Biochemist: This site mixes exposed aromatic rings with flexible charged side chains, so a binder has to cover greasy surface without stranding polar groups. The target is the single-stranded DNA binding protein Ssb-like OB fold domain-containing protein of a Candidatus Heimdallarchaeota archaeon.

The target sequence, possibly one domain, is MKIENLQPEANFDELKVRVVSKDGPREVQSRDRTLYVWDVLVVDETGSTVLTLWGRDAAEEYKIGQVISIQNGWCKMFRDKKQISLGKVGKIFPADDDPNIPTKVPE

The starting 64-residue minibinder is QTYDLKGRPKLYDELFKKYYKIFKKDFKNGKPDEDDKEWLEKLTLEYMIPIVKEEEELERKLNQ

Predicted structure:
């Protein structure tokens, strides 16, 4: 599975990607509580997307340049841009570095 | 640095109902448990954020 093959409004089993940037935490005021969200820009050899992570420290363990495996994710679409998040049982694992995955957003 | 989504209860309800219908086939015994509900809430908020950001940007432009 590569970013270009993600289907909007569908689960995906696995993506292997590199972290390009992290934006957050941002405070989210919901009706009865405050939550925290991160936008993590990730790439593979086919494209880039934004991974949403919830939690005040949710992105702290992932370093810029790190290759990770996102397992059991969800793909959504906003204004013709794909975005991803973890599914209910989604997890992120460190992965071995992969020189075929770029360090910045591909053209 | 703060997304304030408290003022959009109708948008929340619309999106929550939409994703509830999409995912109800995946719930144990056809009903969401507390983990399903929490996940649906986070997914709903994920869809709300860009919509609210777009609305706020439009308001900013109209007030220039």
């Amino acid at each position: 599975m590569k970013i270009e093959n993600l289907q909007p409004e569908a689960n995906f089993d696995e993506l292997k990607v590199r972290v390009v940037s992290k934006d957050g935490p941002r405070e989210v005021q919901s009706r009865d509580r405050t939550l925290y969200v991160w936008d993590v820009l990730v790439v593979d050899e086919t494209g880039s997307t934004v991974l949403t992570l919830w939690g005040r420290d949710a992105a702290e363990e992932y370093k810029i340049g790190q290759v990770i495996s996102i397992q059991n994710g969800w793909c959504k679409m906003f204004r013709d841009k794909k975005q991803i998040s973890l599914g209910k049982v989604g997890k992120i694992f460190p992965a071995d570095d992969d020189p075929n995955i770029p360090t910045k957003v591909p053209e | 640095q703060t997304y304030d989504l408290k003022g959009r209860p109708k948008l929340y309800d619309e999106l929550f109902k939409k994703y509830y219908k999409i995912f109800k086939k995946d719930f144990k015994n056809g009903k969401p448990d507390e983990d399903d509900k929490e996940w649906l809430e986070k997914l709903t908020l994920e869809y709300m954020i860009p919509i609210v950001k777009e609305e706020e940007e439009l308001e900013r432009k109209l007030n220039q």

How do they meet?

Structural biologist: A short binder strand pairs with target E27 and Q29, while two helices cover the region around target W54, W74 and F78. Every structure and binding effect here is a prediction, presumably a sensible guess, and none is measured. Each trial edits the best design so far, the parent.

Biochemist: What does D33->Q do, in the binder loop before the second helix?

Structural biologist: Predicted binding is essentially unchanged, and the parent stays. The salt bridge to target K88 disappears, but binder D35 forms one instead, which may compensate.

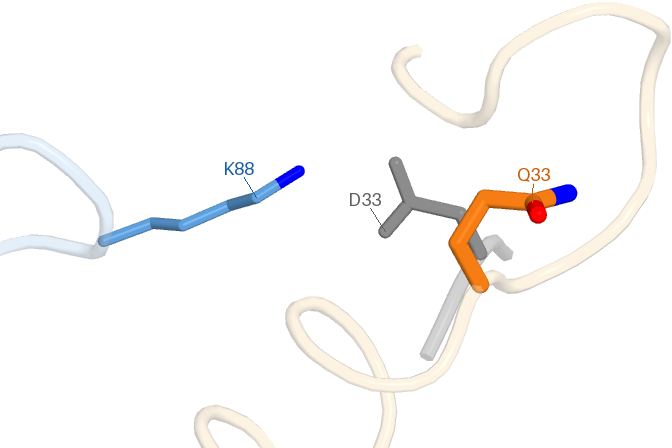
D33->Q beside target K88, with the old side chain gray, the new one orange and target residues blue. In every panel, a dashed line is a polar contact in that particular model; the discussion ignores those that don't recur across predictions.

Biochemist: And Y47->W, in the second helix?

Structural biologist: It scores below the parent. Tyrosine hydrogen-bonds to target E9 and W74 and rests against K76. Tryptophan gives up all of that to lie against target F78, and new contacts elsewhere apparently cannot replace those polar links.

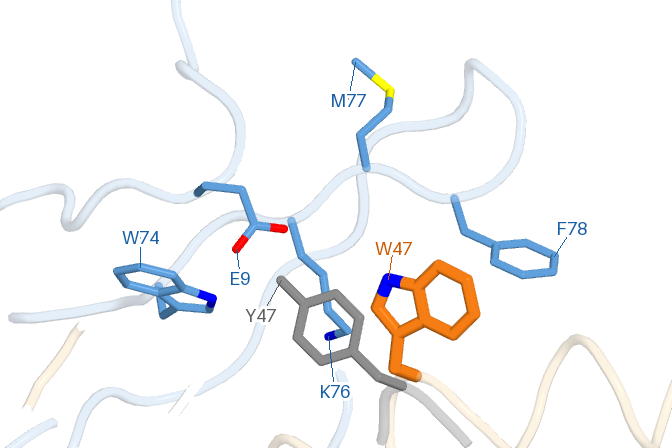
Y47->W with target E9, W74, K76 and F78.

Biochemist: What about Y47->Q?

Structural biologist: Predicted affinity falls sharply. The binder can no longer be placed reliably, so there are no new contacts to interpret. Glutamine can form hydrogen bonds, but presumably lacks the reach and flat surface of tyrosine.

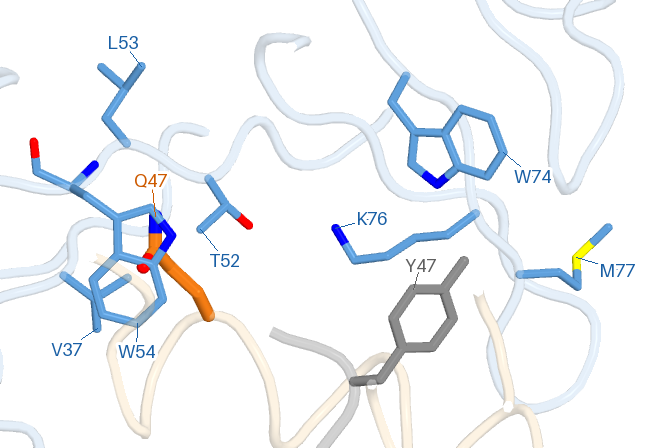
Y47->Q laid onto the parent's pose, with target W54, W74 and K76.

Biochemist: And an acid there, Y47->E?

Structural biologist: The calculation strongly disfavors it, again leaving the placement uncertain. A carboxylate might repel target E9, but neutral glutamine also fares badly, so loss of the phenol ring is the likelier common cause. Y47 stays.

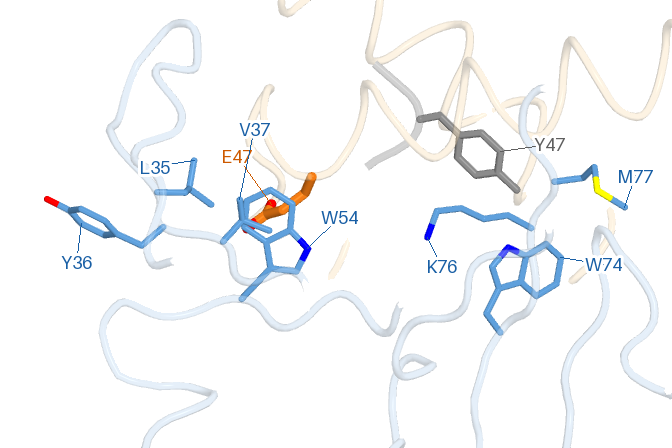
Y47->E superimposed on the parent's pose, with target W54, W74 and K76.

Biochemist: How does E38->D fare, earlier in that helix?

Structural biologist: Predicted affinity rises, and this becomes the parent. Glutamate only grazes target R33, whereas the shorter aspartate forms a salt bridge with it. Binder Q1 also gains contacts with target R26, and binder Y19 with target E9, so the bridge need not be the cause.

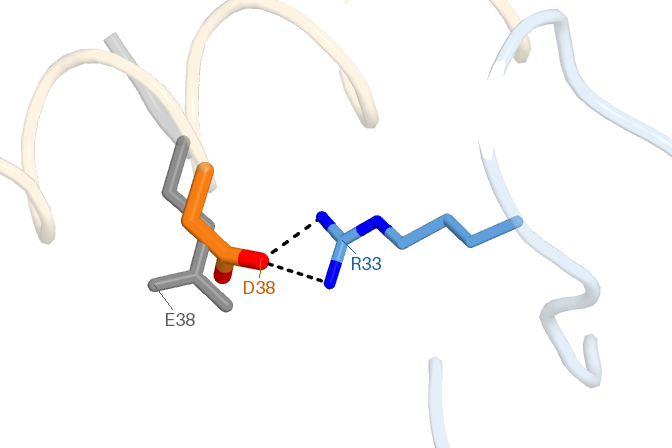
E38->D beside target R33.

Biochemist: What happens next door, with W39->L?

Structural biologist: Predicted binding is greatly reduced. Leucine still lies against target G87 and K88, but cannot donate the indole's hydrogen bond to the backbone of target L86. Binder Y19 also loses target E9. I infer that tryptophan helps seat both helices.

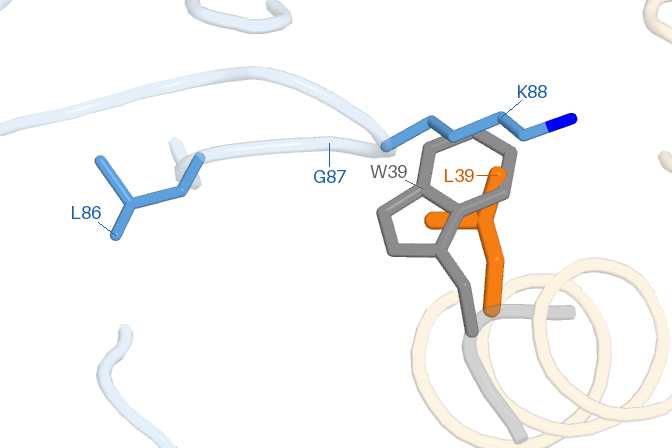
W39->L with target L86, G87 and K88.

Biochemist: What about F23->L, in the first helix?

Structural biologist: That edit is disfavored by the calculation. Both side chains touch target W74, so the contacts explain little. An aromatic ring may simply cover the indole better than a branched aliphatic group.

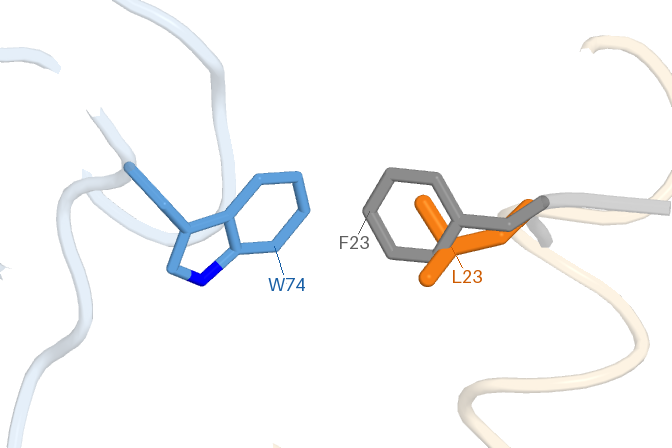
F23->L beside target W74.

Biochemist: And its neighbor, I22->R?

Structural biologist: It scores above the parent and is carried forward. Isoleucine has no persistent target contact, while arginine reaches target W74. Its long chain and flat, cationic tip suit an aromatic face, which plausibly explains the gain.

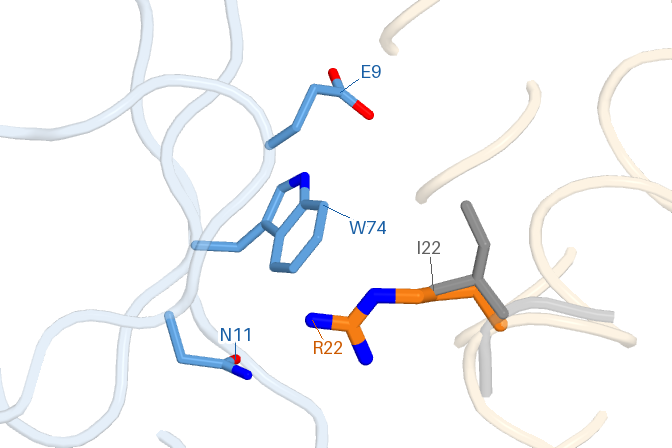
I22->R with target E9, N11 and W74.

Biochemist: What does the charge reversal D35->K do, early in the second helix?

Structural biologist: Predicted affinity holds about level, so it is not kept. Aspartate only brushes target K88, and lysine finds no lasting partner. Binder D33 loses its bridge to K88, while binder W39 gains a hydrogen bond to the target G87 backbone.

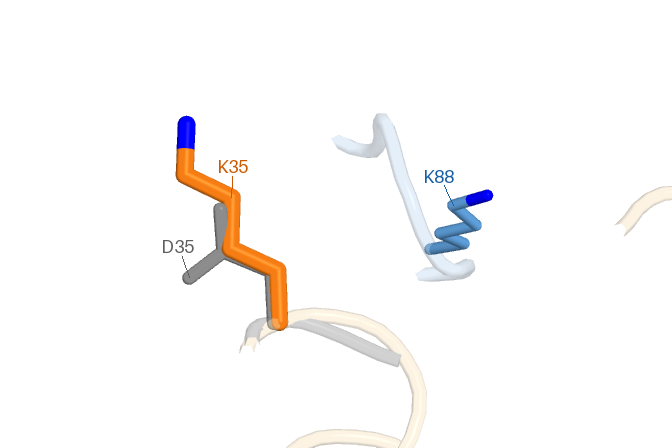
D35->K near target K88.

Biochemist: How about R8->Y, in the loop after the binder's strand?

Structural biologist: Predicted binding is improved, and Y8 joins D38 and R22 in the parent. Neither arginine nor tyrosine contacts the target consistently, and the only other change is loss of binder D33's bridge to target K88. The contacts do not explain this gain.

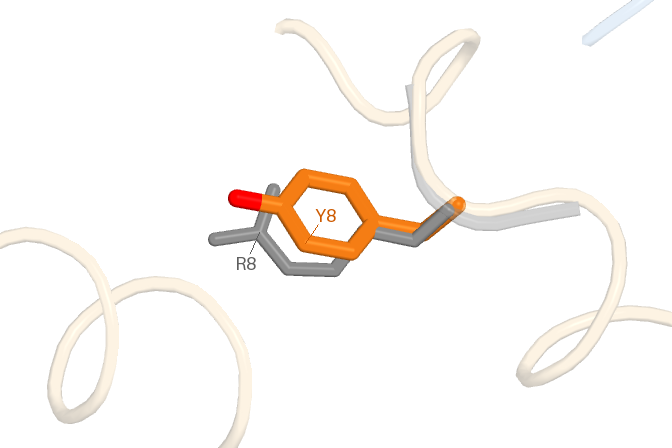
R8->Y, with no target residue near enough to draw.

Biochemist: What comes of I49->A, in the second helix?

Structural biologist: Predicted affinity falls. Isoleucine lightly touches target V28 and W54, and alanine reaches neither. Binder L43 also loses target W74, and binder K6 shifts its contacts. The bulk of I49 may help position the helix and strand together.

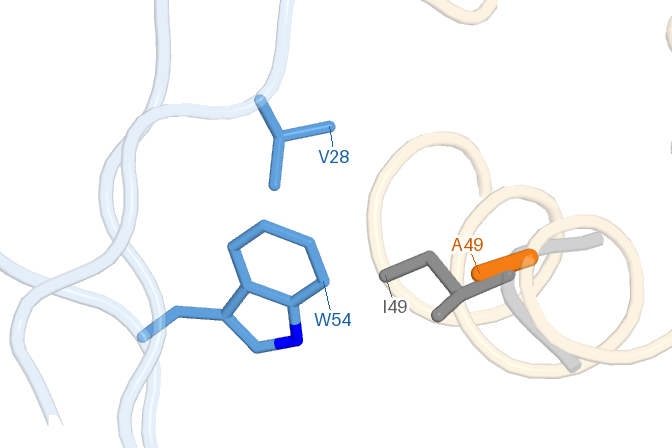
I49->A with target V28 and W54.

Biochemist: Back at binder position 38, what about D38->S?

Structural biologist: It scores about level with the parent, which keeps D38. Serine drops the salt bridge to target R33, while binder K42 gains contact with target L35. The bridge therefore looks dispensable, and the earlier gain may owe more to removing glutamate.

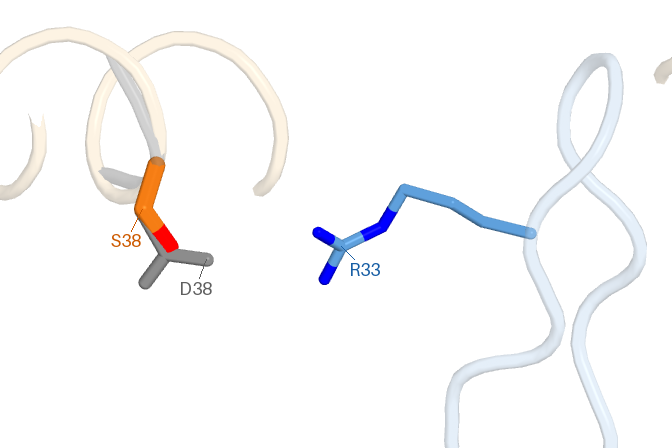
D38->S beside target R33.

Biochemist: And D13->E, in the first helix?

Structural biologist: The calculation has no real preference, so D13 stays. Either acid forms a salt bridge with target R31, whose flexible side chain probably accommodates the extra methylene.

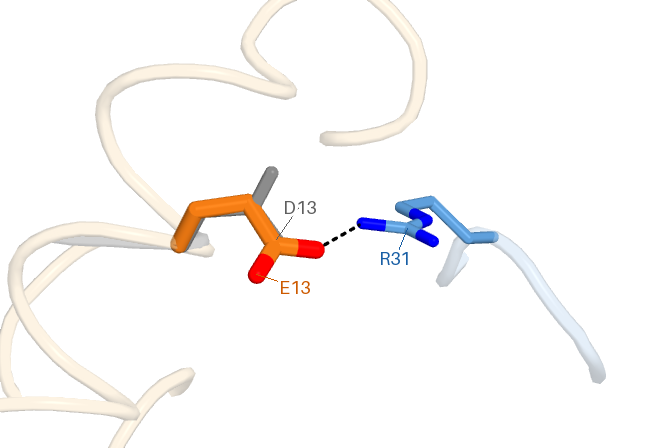
D13->E beside target R31.

Biochemist: How does W39->L behave in the current parent?

Structural biologist: It again scores far below the parent. Here tryptophan hydrogen-bonds to the backbone of both target L86 and G87, and leucine retains only the packing. Binder Y19 once more loses target E9, and a new bond from binder R22 to that residue's backbone does not make up the difference.

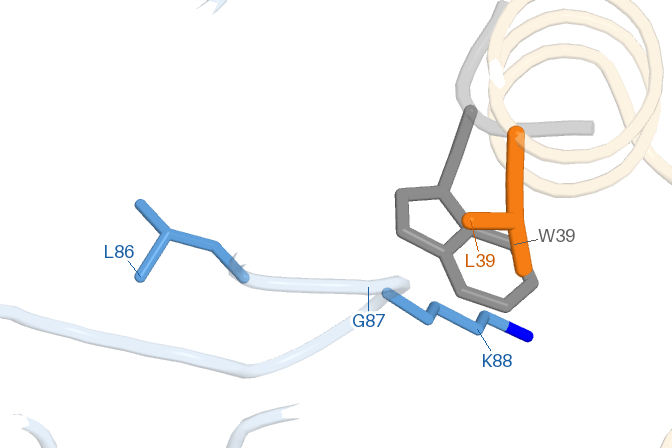
W39->L in the updated parent, with target L86, G87 and K88.

Biochemist: What about I49->V?

Structural biologist: Predicted binding is reduced. Valine keeps the branching but, like alanine, loses the light contact with target V28 and W54. Both trials suggest that isoleucine's full length matters.

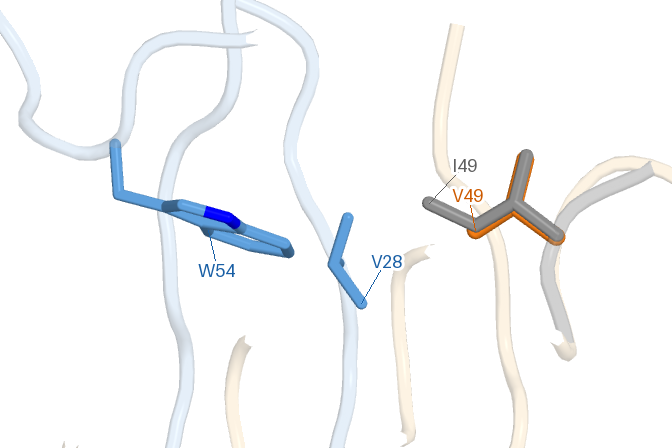
I49->V with target V28 and W54.

Biochemist: At the binder's N terminus, what does Q1->V do?

Structural biologist: Predicted affinity hardly moves, and the parent stands. Glutamine packs and hydrogen-bonds with target R26 and pairs with the E27 backbone, whereas valine merely skims E27. Such contacts at a chain end, which can fray, seem to be worth little.

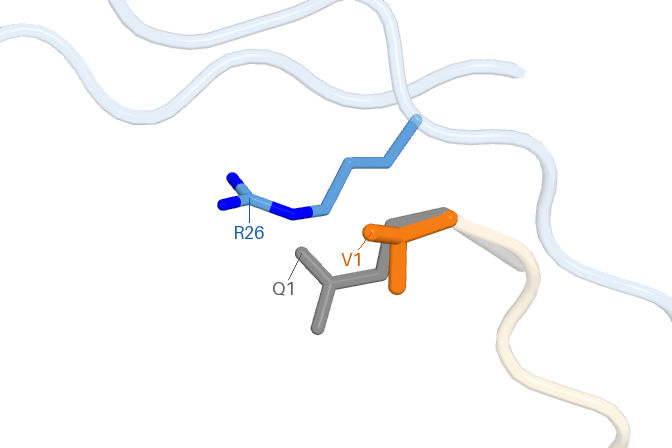
Q1->V near target R26.

Biochemist: And E54->P, farther along the second helix?

Structural biologist: The calculation disfavors it. Glutamate lies against target F78 and forms a salt bridge with R79, while proline scarcely reaches either. Binder I51 loses F78 too. Proline lacks a backbone amide hydrogen and may distort the helix.

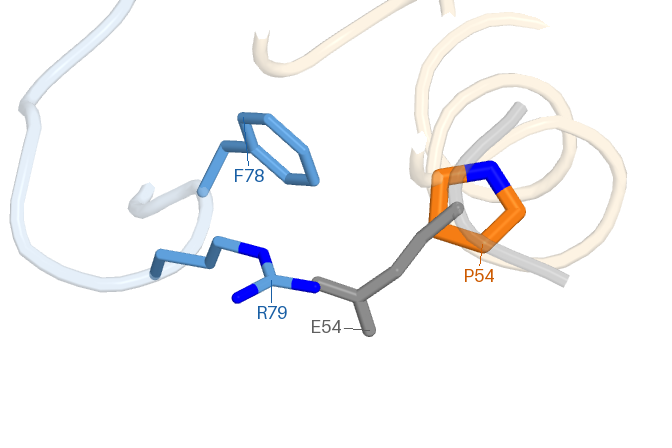
E54->P with target F78 and R79.

Biochemist: How does E54->L compare with the parent?

Structural biologist: Predicted binding is about the same, and E54 is retained. Leucine gives up the salt bridge but packs against both target F78 and R79. That suggests proline's penalty comes from lost packing or helix geometry rather than lost charge.

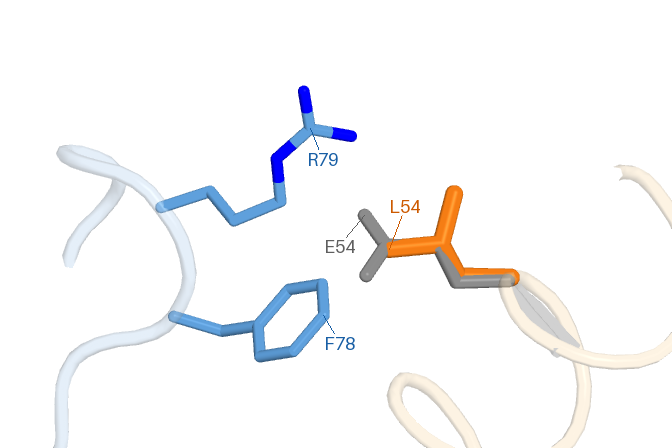
E54->L with target F78 and R79.

Biochemist: What about Q1->H?

Structural biologist: It scores alongside the parent and is not adopted. Histidine keeps the backbone hydrogen bond to target E27 but loses R26. As with valine, the side chain here appears to matter little.

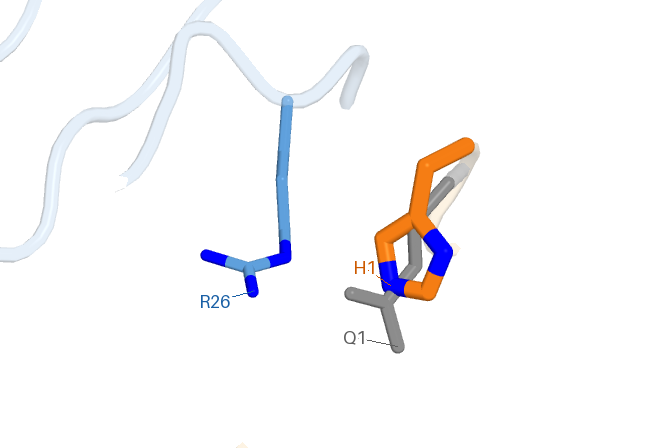
Q1->H near target R26.

Biochemist: Which design comes out best overall?

Structural biologist: The one carrying E38->D, I22->R and R8->Y. Its predicted binding is greatly improved over the start, and its interface is modelled with confidence.

Its sequence is QTYDLKGYPKLYDELFKKYYKRFKKDFKNGKPDEDDKDWLEKLTLEYMIPIVKEEEELERKLNQ

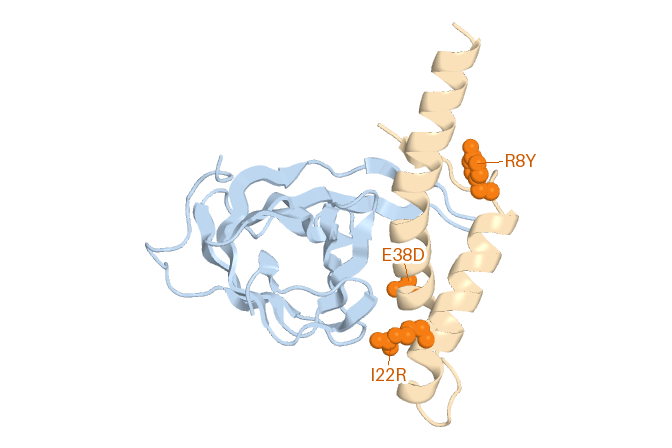
The final complex, with the target pale blue, the binder pale orange and the side chains from R8->Y, I22->R and E38->D as orange spheres.

Biochemist: So what does this target want from a binder?

Structural biologist: The predictions favor aromatic side chains that both pack and hydrogen-bond: binder W39 at the backbone of target L86 and G87, and binder Y47 between target E9, W74 and K76. They also favor covering target W74 with binder F23 and R22, keeping isoleucine at 49 and, for unclear reasons, placing tyrosine at 8. The strand pairing and binder E46's bonds to target W54, K76 and S85 are present at both start and finish, though no trial tests the strand's core or E46.

Peripheral salt bridges look negotiable. Binder position 38 accepts aspartate or serine, 54 accepts glutamate or leucine, and 1, 13, 33 and 35 tolerate the edits tried. The predictions argue against leucine at 23 or 39, replacing Y47 even with tryptophan, shortening I49, and putting proline into the helix at 54.